A binder for this site has to satisfy two kinds of chemistry at once: backbone groups along a strand that need hydrogen-bond partners, and nonpolar side chains that lie among charged ones. The target is the Gnk2-homologous domain of At4g11521, a putative cysteine-rich receptor-like protein kinase from Arabidopsis thaliana.

Target sequence: MEPSQPVSDPAPIGVDLTLFDRIWDELMSRTITTASRTHGSLSFGHKYYAADVASLTTFQTIYTMVQCTPDVSSGDCEFCLKRTVLDYKKCCRGHIGGAFVRPFCFIRWDLYPF

The starting design, a 66-residue minibinder: MPRGRLRLRADTLENIMEELSKKPPEIRERLLYRFIRMMQRMLEENPGAEYDAKVEDDAIIIRRVR

A model of the two together, with the target as the first chain:
Amino acid sequence: MEPSQPVSDPAPIGVDLTLFDRIWDELMSRTITTASRTHGSLSFGHKYYAADVASLTTFQTIYTMVQCTPDVSSGDCEFCLKRTVLDYKKCCRGHIGGAFVRPFCFIRWDLYPF
Amino acid sequence: MPRGRLRLRADTLENIMEELSKKPPEIRERLLYRFIRMMQRMLEENPGAEYDAKVEDDAIIIRRVR
Repeated sequence: MEPSQPVSDPAPIGVDLTLFDRIWDELMSRTITTASRTHGSLSFGHKYYAADVASLTTFQTIYTMVQCTPDVSSGDCEFCLKRTVLDYKKCCRGHIGGAFVRPFCFIRWDLYPF
Repeated sequence: MPRGRLRLRADTLENIMEELSKKPPEIRERLLYRFIRMMQRMLEENPGAEYDAKVEDDAIIIRRVR
């Protein structure tokens, strides 16, 4: 019978999950740092937003974006996003795409451009 | 292709709403707004994708299943 969240059919991508995790961690770390420092692209940008990419293989790229709500401090933004990455590792390693949505921040990733 | 269709199981949405009803109103409002906006973006960017979702603690987790 299916578990309550059988959404994780696998890293369909044939990539070593250890490699995926390393690339993921580096990508998310720099994206979170950028987002928590971003106040100023008020023309069209949202406060606390960043998006970035990393090559996983010759044919696969991880696309990510992160954002915090504008009503928190830079430090609280960073904490929220970092906590979310830790929660990802507990449930969701190697998923081809998804999002975590929290009250004050969210993370989105996929193997398709967005 | 249909832009506004949510590709979630019907009972998934009911379960999310049930769990959100247990949260303080401000948290519920924030989570629901962000969830709806995130689903709209994800389906606009990849209309053929299918997702599952659940509430875990103070988060809604959305995972691509196809």

The binder lays its second helix across the target and pairs its second strand with the target's backbone at G97, A99 and V101. None of these binders has been made or assayed; all structures and outcomes are computed.

## Mutant 1

What follows from F to L at position 35 and D to S at position 58?

The mutant ranks far worse than the start. Helix position 35 only grazes target V101 either way, while loop position 58 loses its firm contact with target P103. That loss may matter, but neither mutation is tested alone.

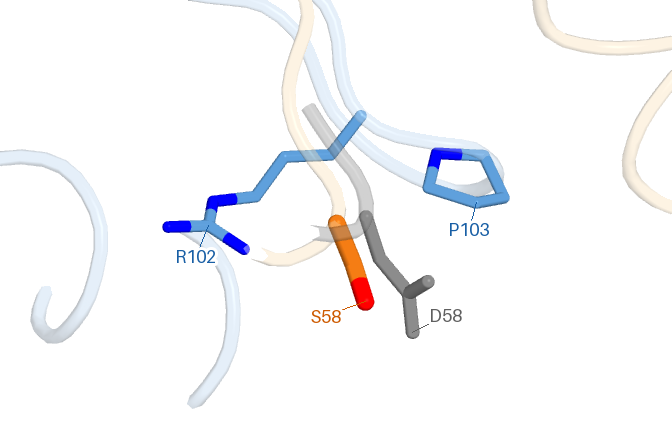
D to S at position 58 near target R102 and P103, with the old side chain gray, the new orange and the target blue. These views use one predicted model apiece and draw its polar contacts as dashes; the text follows the consensus of the predictions, so the two can differ.

## Mutant 2

How do K to S at position 54 and R to Y at position 64 fare?

They rank worse. Position 54, in the first strand, has no lasting target contact either way. In the second strand, Y64 trades a salt bridge to target D110 for a hydrogen bond, and loses both the backbone bond to G97 and the contact with Y112, plausibly loosening the strand's end.

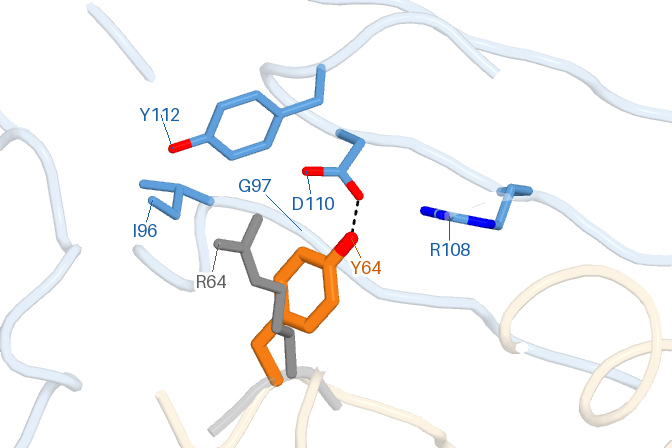
R to Y at position 64, with target G97, D110 and Y112.

## Mutant 3

What about M to V at position 38 and M to I at position 42?

This pair ranks better and becomes the best design so far. Of the methionines' target contacts, V38 keeps only F106 and I42 only R108, while binder A59 gains target F100. Shorter, branched side chains may let the helix settle more comfortably, though the contacts alone do not explain the gain.

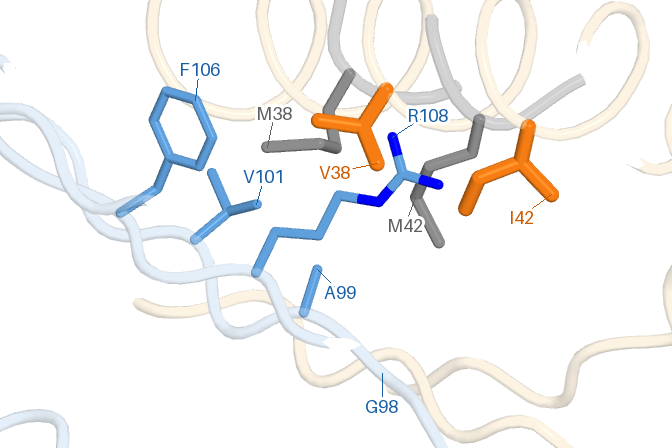
M to V at position 38 and M to I at position 42, facing target F106 and R108.

## Mutant 4

Where do R to Q at position 34 and R to L at position 63 leave the design?

It ranks about the same, so neither is kept. On the helix, Q34 retains target V101 but loses F106. On the strand, L63 gives up a salt bridge to target D9 and adds H95 and W109 to its C92 contact. Gains and losses may cancel.

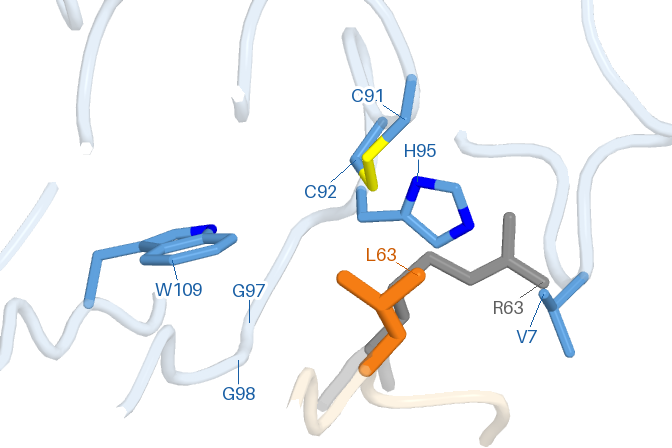
R to L at position 63, beside target C92, H95 and W109.

## Mutant 5

What if R to Q at position 41 accompanies R to L at position 63?

The ranking is essentially unchanged, and mutant 3 stays. Helix residue Q41 hydrogen-bonds to target R108, which the arginine only brushed, and L63 makes the same trade as before. An added hydrogen bond does not guarantee progress.

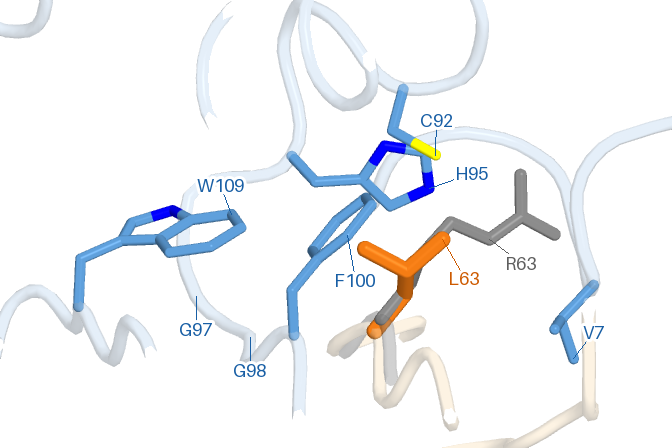
R to L at position 63, among target C92, H95, F100 and W109.

## Mutant 6

How does R to Q at position 34 do with A to V at position 59?

The mutant ranks about level with the best design so far and is set aside. Q34 exchanges target F106 for a hydrogen bond to the R102 backbone. Strand residue V59 reaches target R102 as well as F100, but binder L31 loses target V101, perhaps offsetting this.

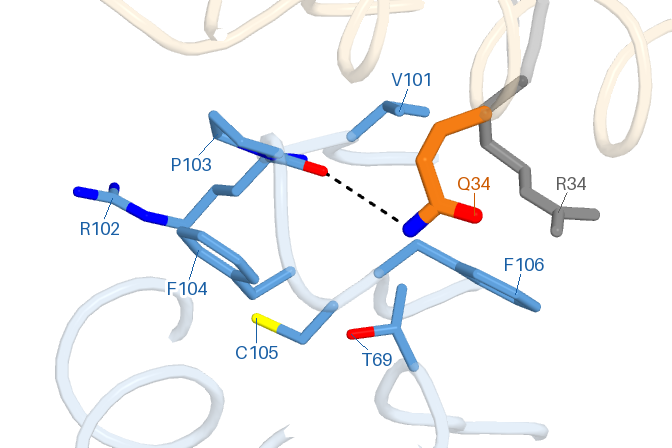
R to Q at position 34, near target V101, R102 and F106.

## Mutant 7

What comes of D to E at position 11, A to V at position 59 and R to L at position 63?

Together they rank better, and all are carried forward. Position 11, in the first helix, makes no stable target contact. V59 adds target R102, and L63 trades target D9 for H95 and W109. Binder Y51 gains a hydrogen bond to target Y112, and binder R64 a salt bridge to target D110. Broader nonpolar contact along the strand may help, but both strand mutations also appear in level mutants, so no single change earns the credit.

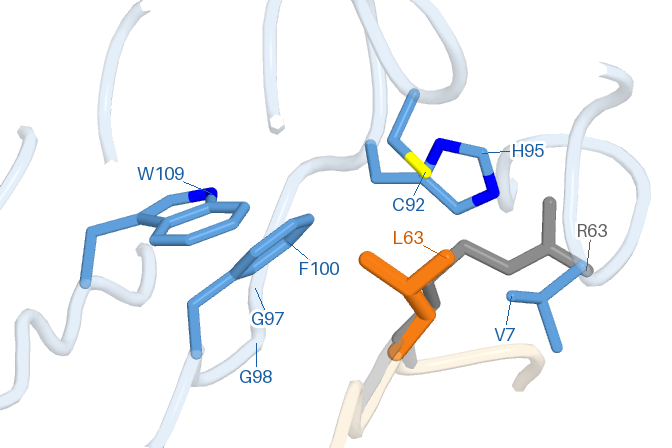
R to L at position 63, against target C92, H95 and W109.

## Mutant 8

What happens with L to D at position 31 and R to W at position 64?

The result ranks far worse. L31 rests against target V101, R102 and P103; D31 holds none of them, probably because a carboxylate suits this largely nonpolar surface poorly. W64 keeps the backbone bond to target G97 but cannot form the D110 salt bridge. The binder shifts, and its R30 loses a salt bridge to target D71.

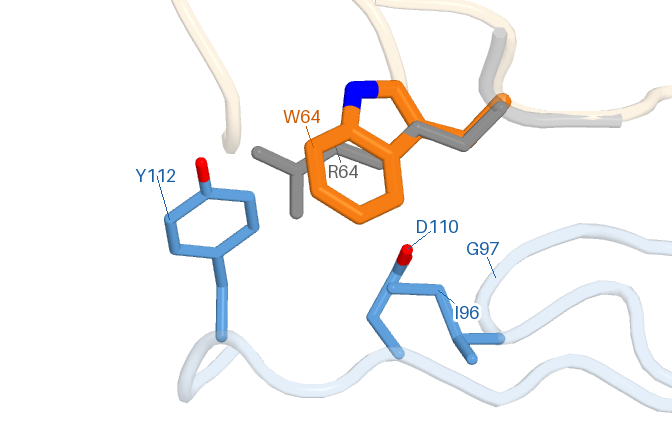
R to W at position 64, with target I96, G97 and D110.

## Mutant 9

How do K to V at position 54, D to Q at position 58 and I to L at position 61 compare?

They rank worse than mutant 7. V54 loses the contact that lysine now makes with target V7. Q58 still meets target P103 and L61 still meets target F100, so the contacts explain little.

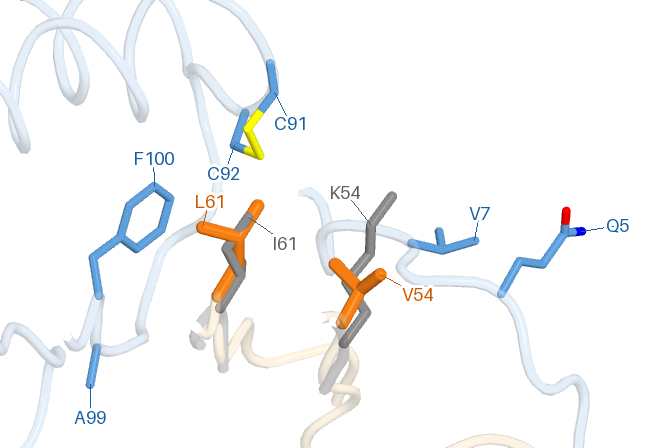
I to L at position 61 and K to V at position 54, near target V7 and F100.

## Mutant 10

What is the effect of N to L at position 46 and L to R at position 63?

This mutant ranks worse. Loop position 46 touches target Y112 either way, but binder Y51 loses its hydrogen bond to that residue. Restoring R63 forfeits target W109. Either loss could contribute.

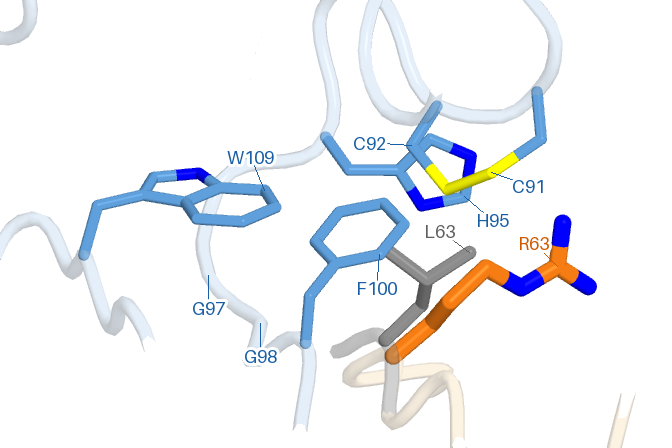
L to R at position 63, beside target C92, H95 and W109.

## Mutant 11

Where do L to A at position 31, E to M at position 45 and D to H at position 58 land?

The trio ranks far worse. A31 only skims target V101, and H58 loses firm contact with target P103. On the helix, M45 keeps target F114 but drops the R108 salt bridge. Alanine is probably too small to fill leucine's place.

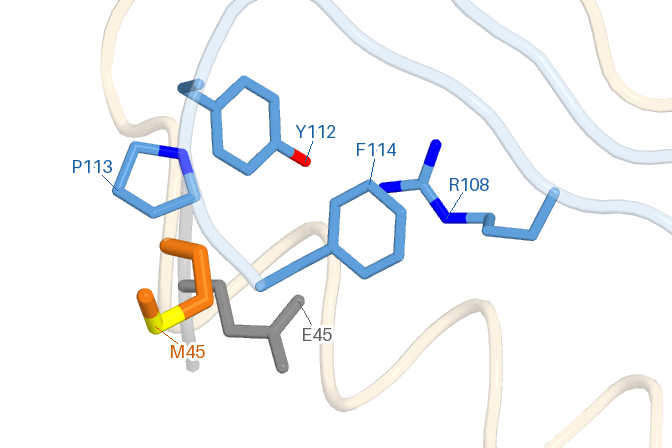
E to M at position 45, with target R108 and F114.

## Mutant 12

What about L to W at position 31, E to I at position 45 and I to K at position 60?

They rank far worse, and the binder cannot be placed reliably, so its new contacts are unknown. Tryptophan may crowd the site that L31 fits, while lysine brings a charge to where the strand pairs with target V101.

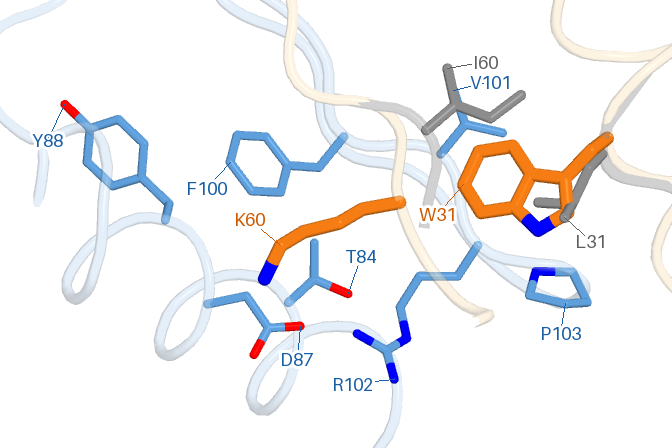
L to W at position 31 and I to K at position 60, overlaid on the earlier design's pose near target F100, V101 and P103.

## Mutant 13

How does the design respond to D to L at position 58 and L to N at position 63?

It ranks worse. L58 hardly reaches target P103, and N63 keeps target H95 but loses C92 and W109. A small polar amide likely covers those sulfur-bearing and aromatic side chains less well than leucine.

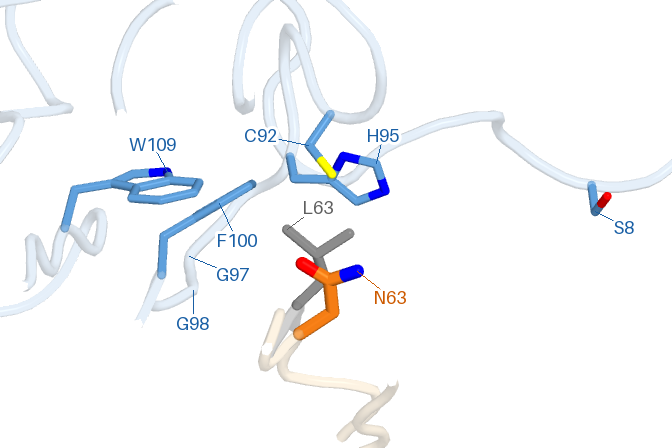
L to N at position 63, near target C92, H95 and W109.

## Mutant 14

What do E to S at position 45 and N to S at position 46 bring?

The mutant ranks better and becomes the best design so far. S45 gives up the salt bridge to target R108, keeps F114 and adds Y112, which binder position 46 continues to touch. Small side chains may fit more easily against the target's aromatic tail, and the bridge appears dispensable here.

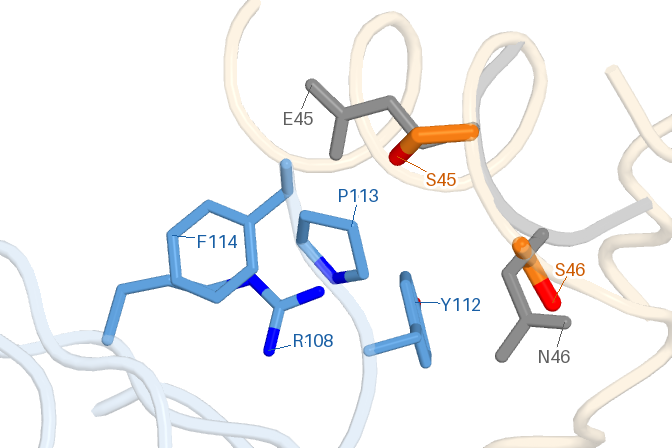
E to S at position 45 and N to S at position 46, with target R108, Y112 and F114.

## Mutant 15

What results from D to L at position 58 and I to L at position 61?

This pair ranks far worse, with no trustworthy placement of the binder. D58 and I61 contact target P103 and F100, respectively. Changing both may disturb the strand's approach, but there are no new contacts to confirm it.

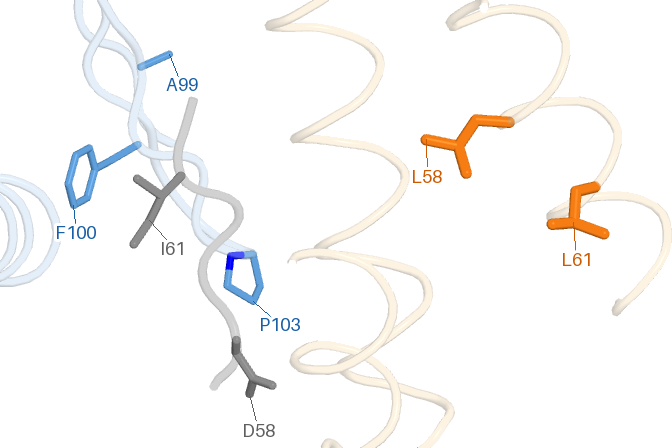
D to L at position 58 and I to L at position 61, overlaid on the earlier design's pose beside target A99, F100 and P103.

## Mutant 16

How do L to A at position 31 and R to L at position 37 turn out?

They rank far worse. Helix position 37 has no persistent target contact either way, whereas A31 loses target V101 and R102 and scarcely meets P103. The missing leucine is the likelier cause, and a new salt bridge from binder D58 to target R102 does not compensate.

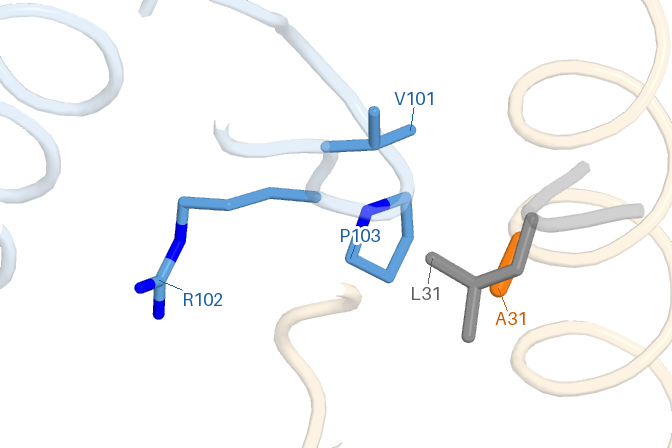
L to A at position 31, facing target V101, R102 and P103.

## What the target wants

The best design overall is mutant 14, which includes the mutations of mutants 3 and 7. It ranks far better than the start, and its interface is predicted with confidence.

Final sequence: MPRGRLRLRAETLENIMEELSKKPPEIRERLLYRFIRVMQRILESSPGAEYDAKVEDDVIIILRVR

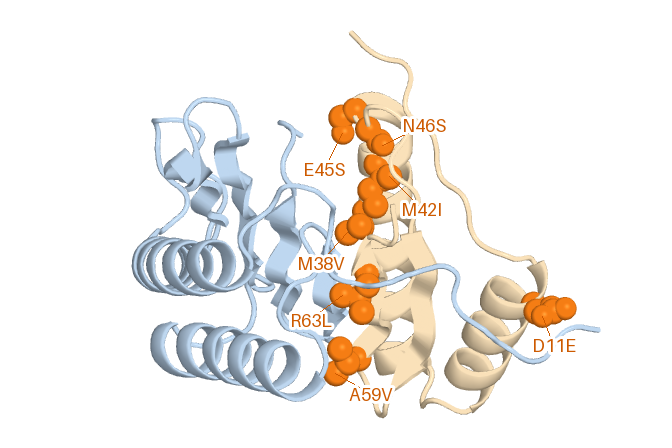
The final complex, with the target pale blue, the binder pale orange and side chains that differ from the start as orange spheres.

The predictions favor a binder strand whose positions 60, 62 and 64 hydrogen-bond to the target's backbone. Along it they favor nonpolar V59 and I61 at target F100, L63 at target C92, H95 and W109, and positively charged R64 opposite target D110. On the helix and following loop, they favor a medium-sized nonpolar L31 against target V101 to P103, compact branched residues at 38 and 42, and small serines at 45 and 46.

They argue against making binder position 31 tiny, charged or bulky, placing an aromatic residue at 64, or replacing D58 or I61. Every mutant with such a change ranks worse or far worse, although each carries other mutations too, so the part played by any one position remains an inference.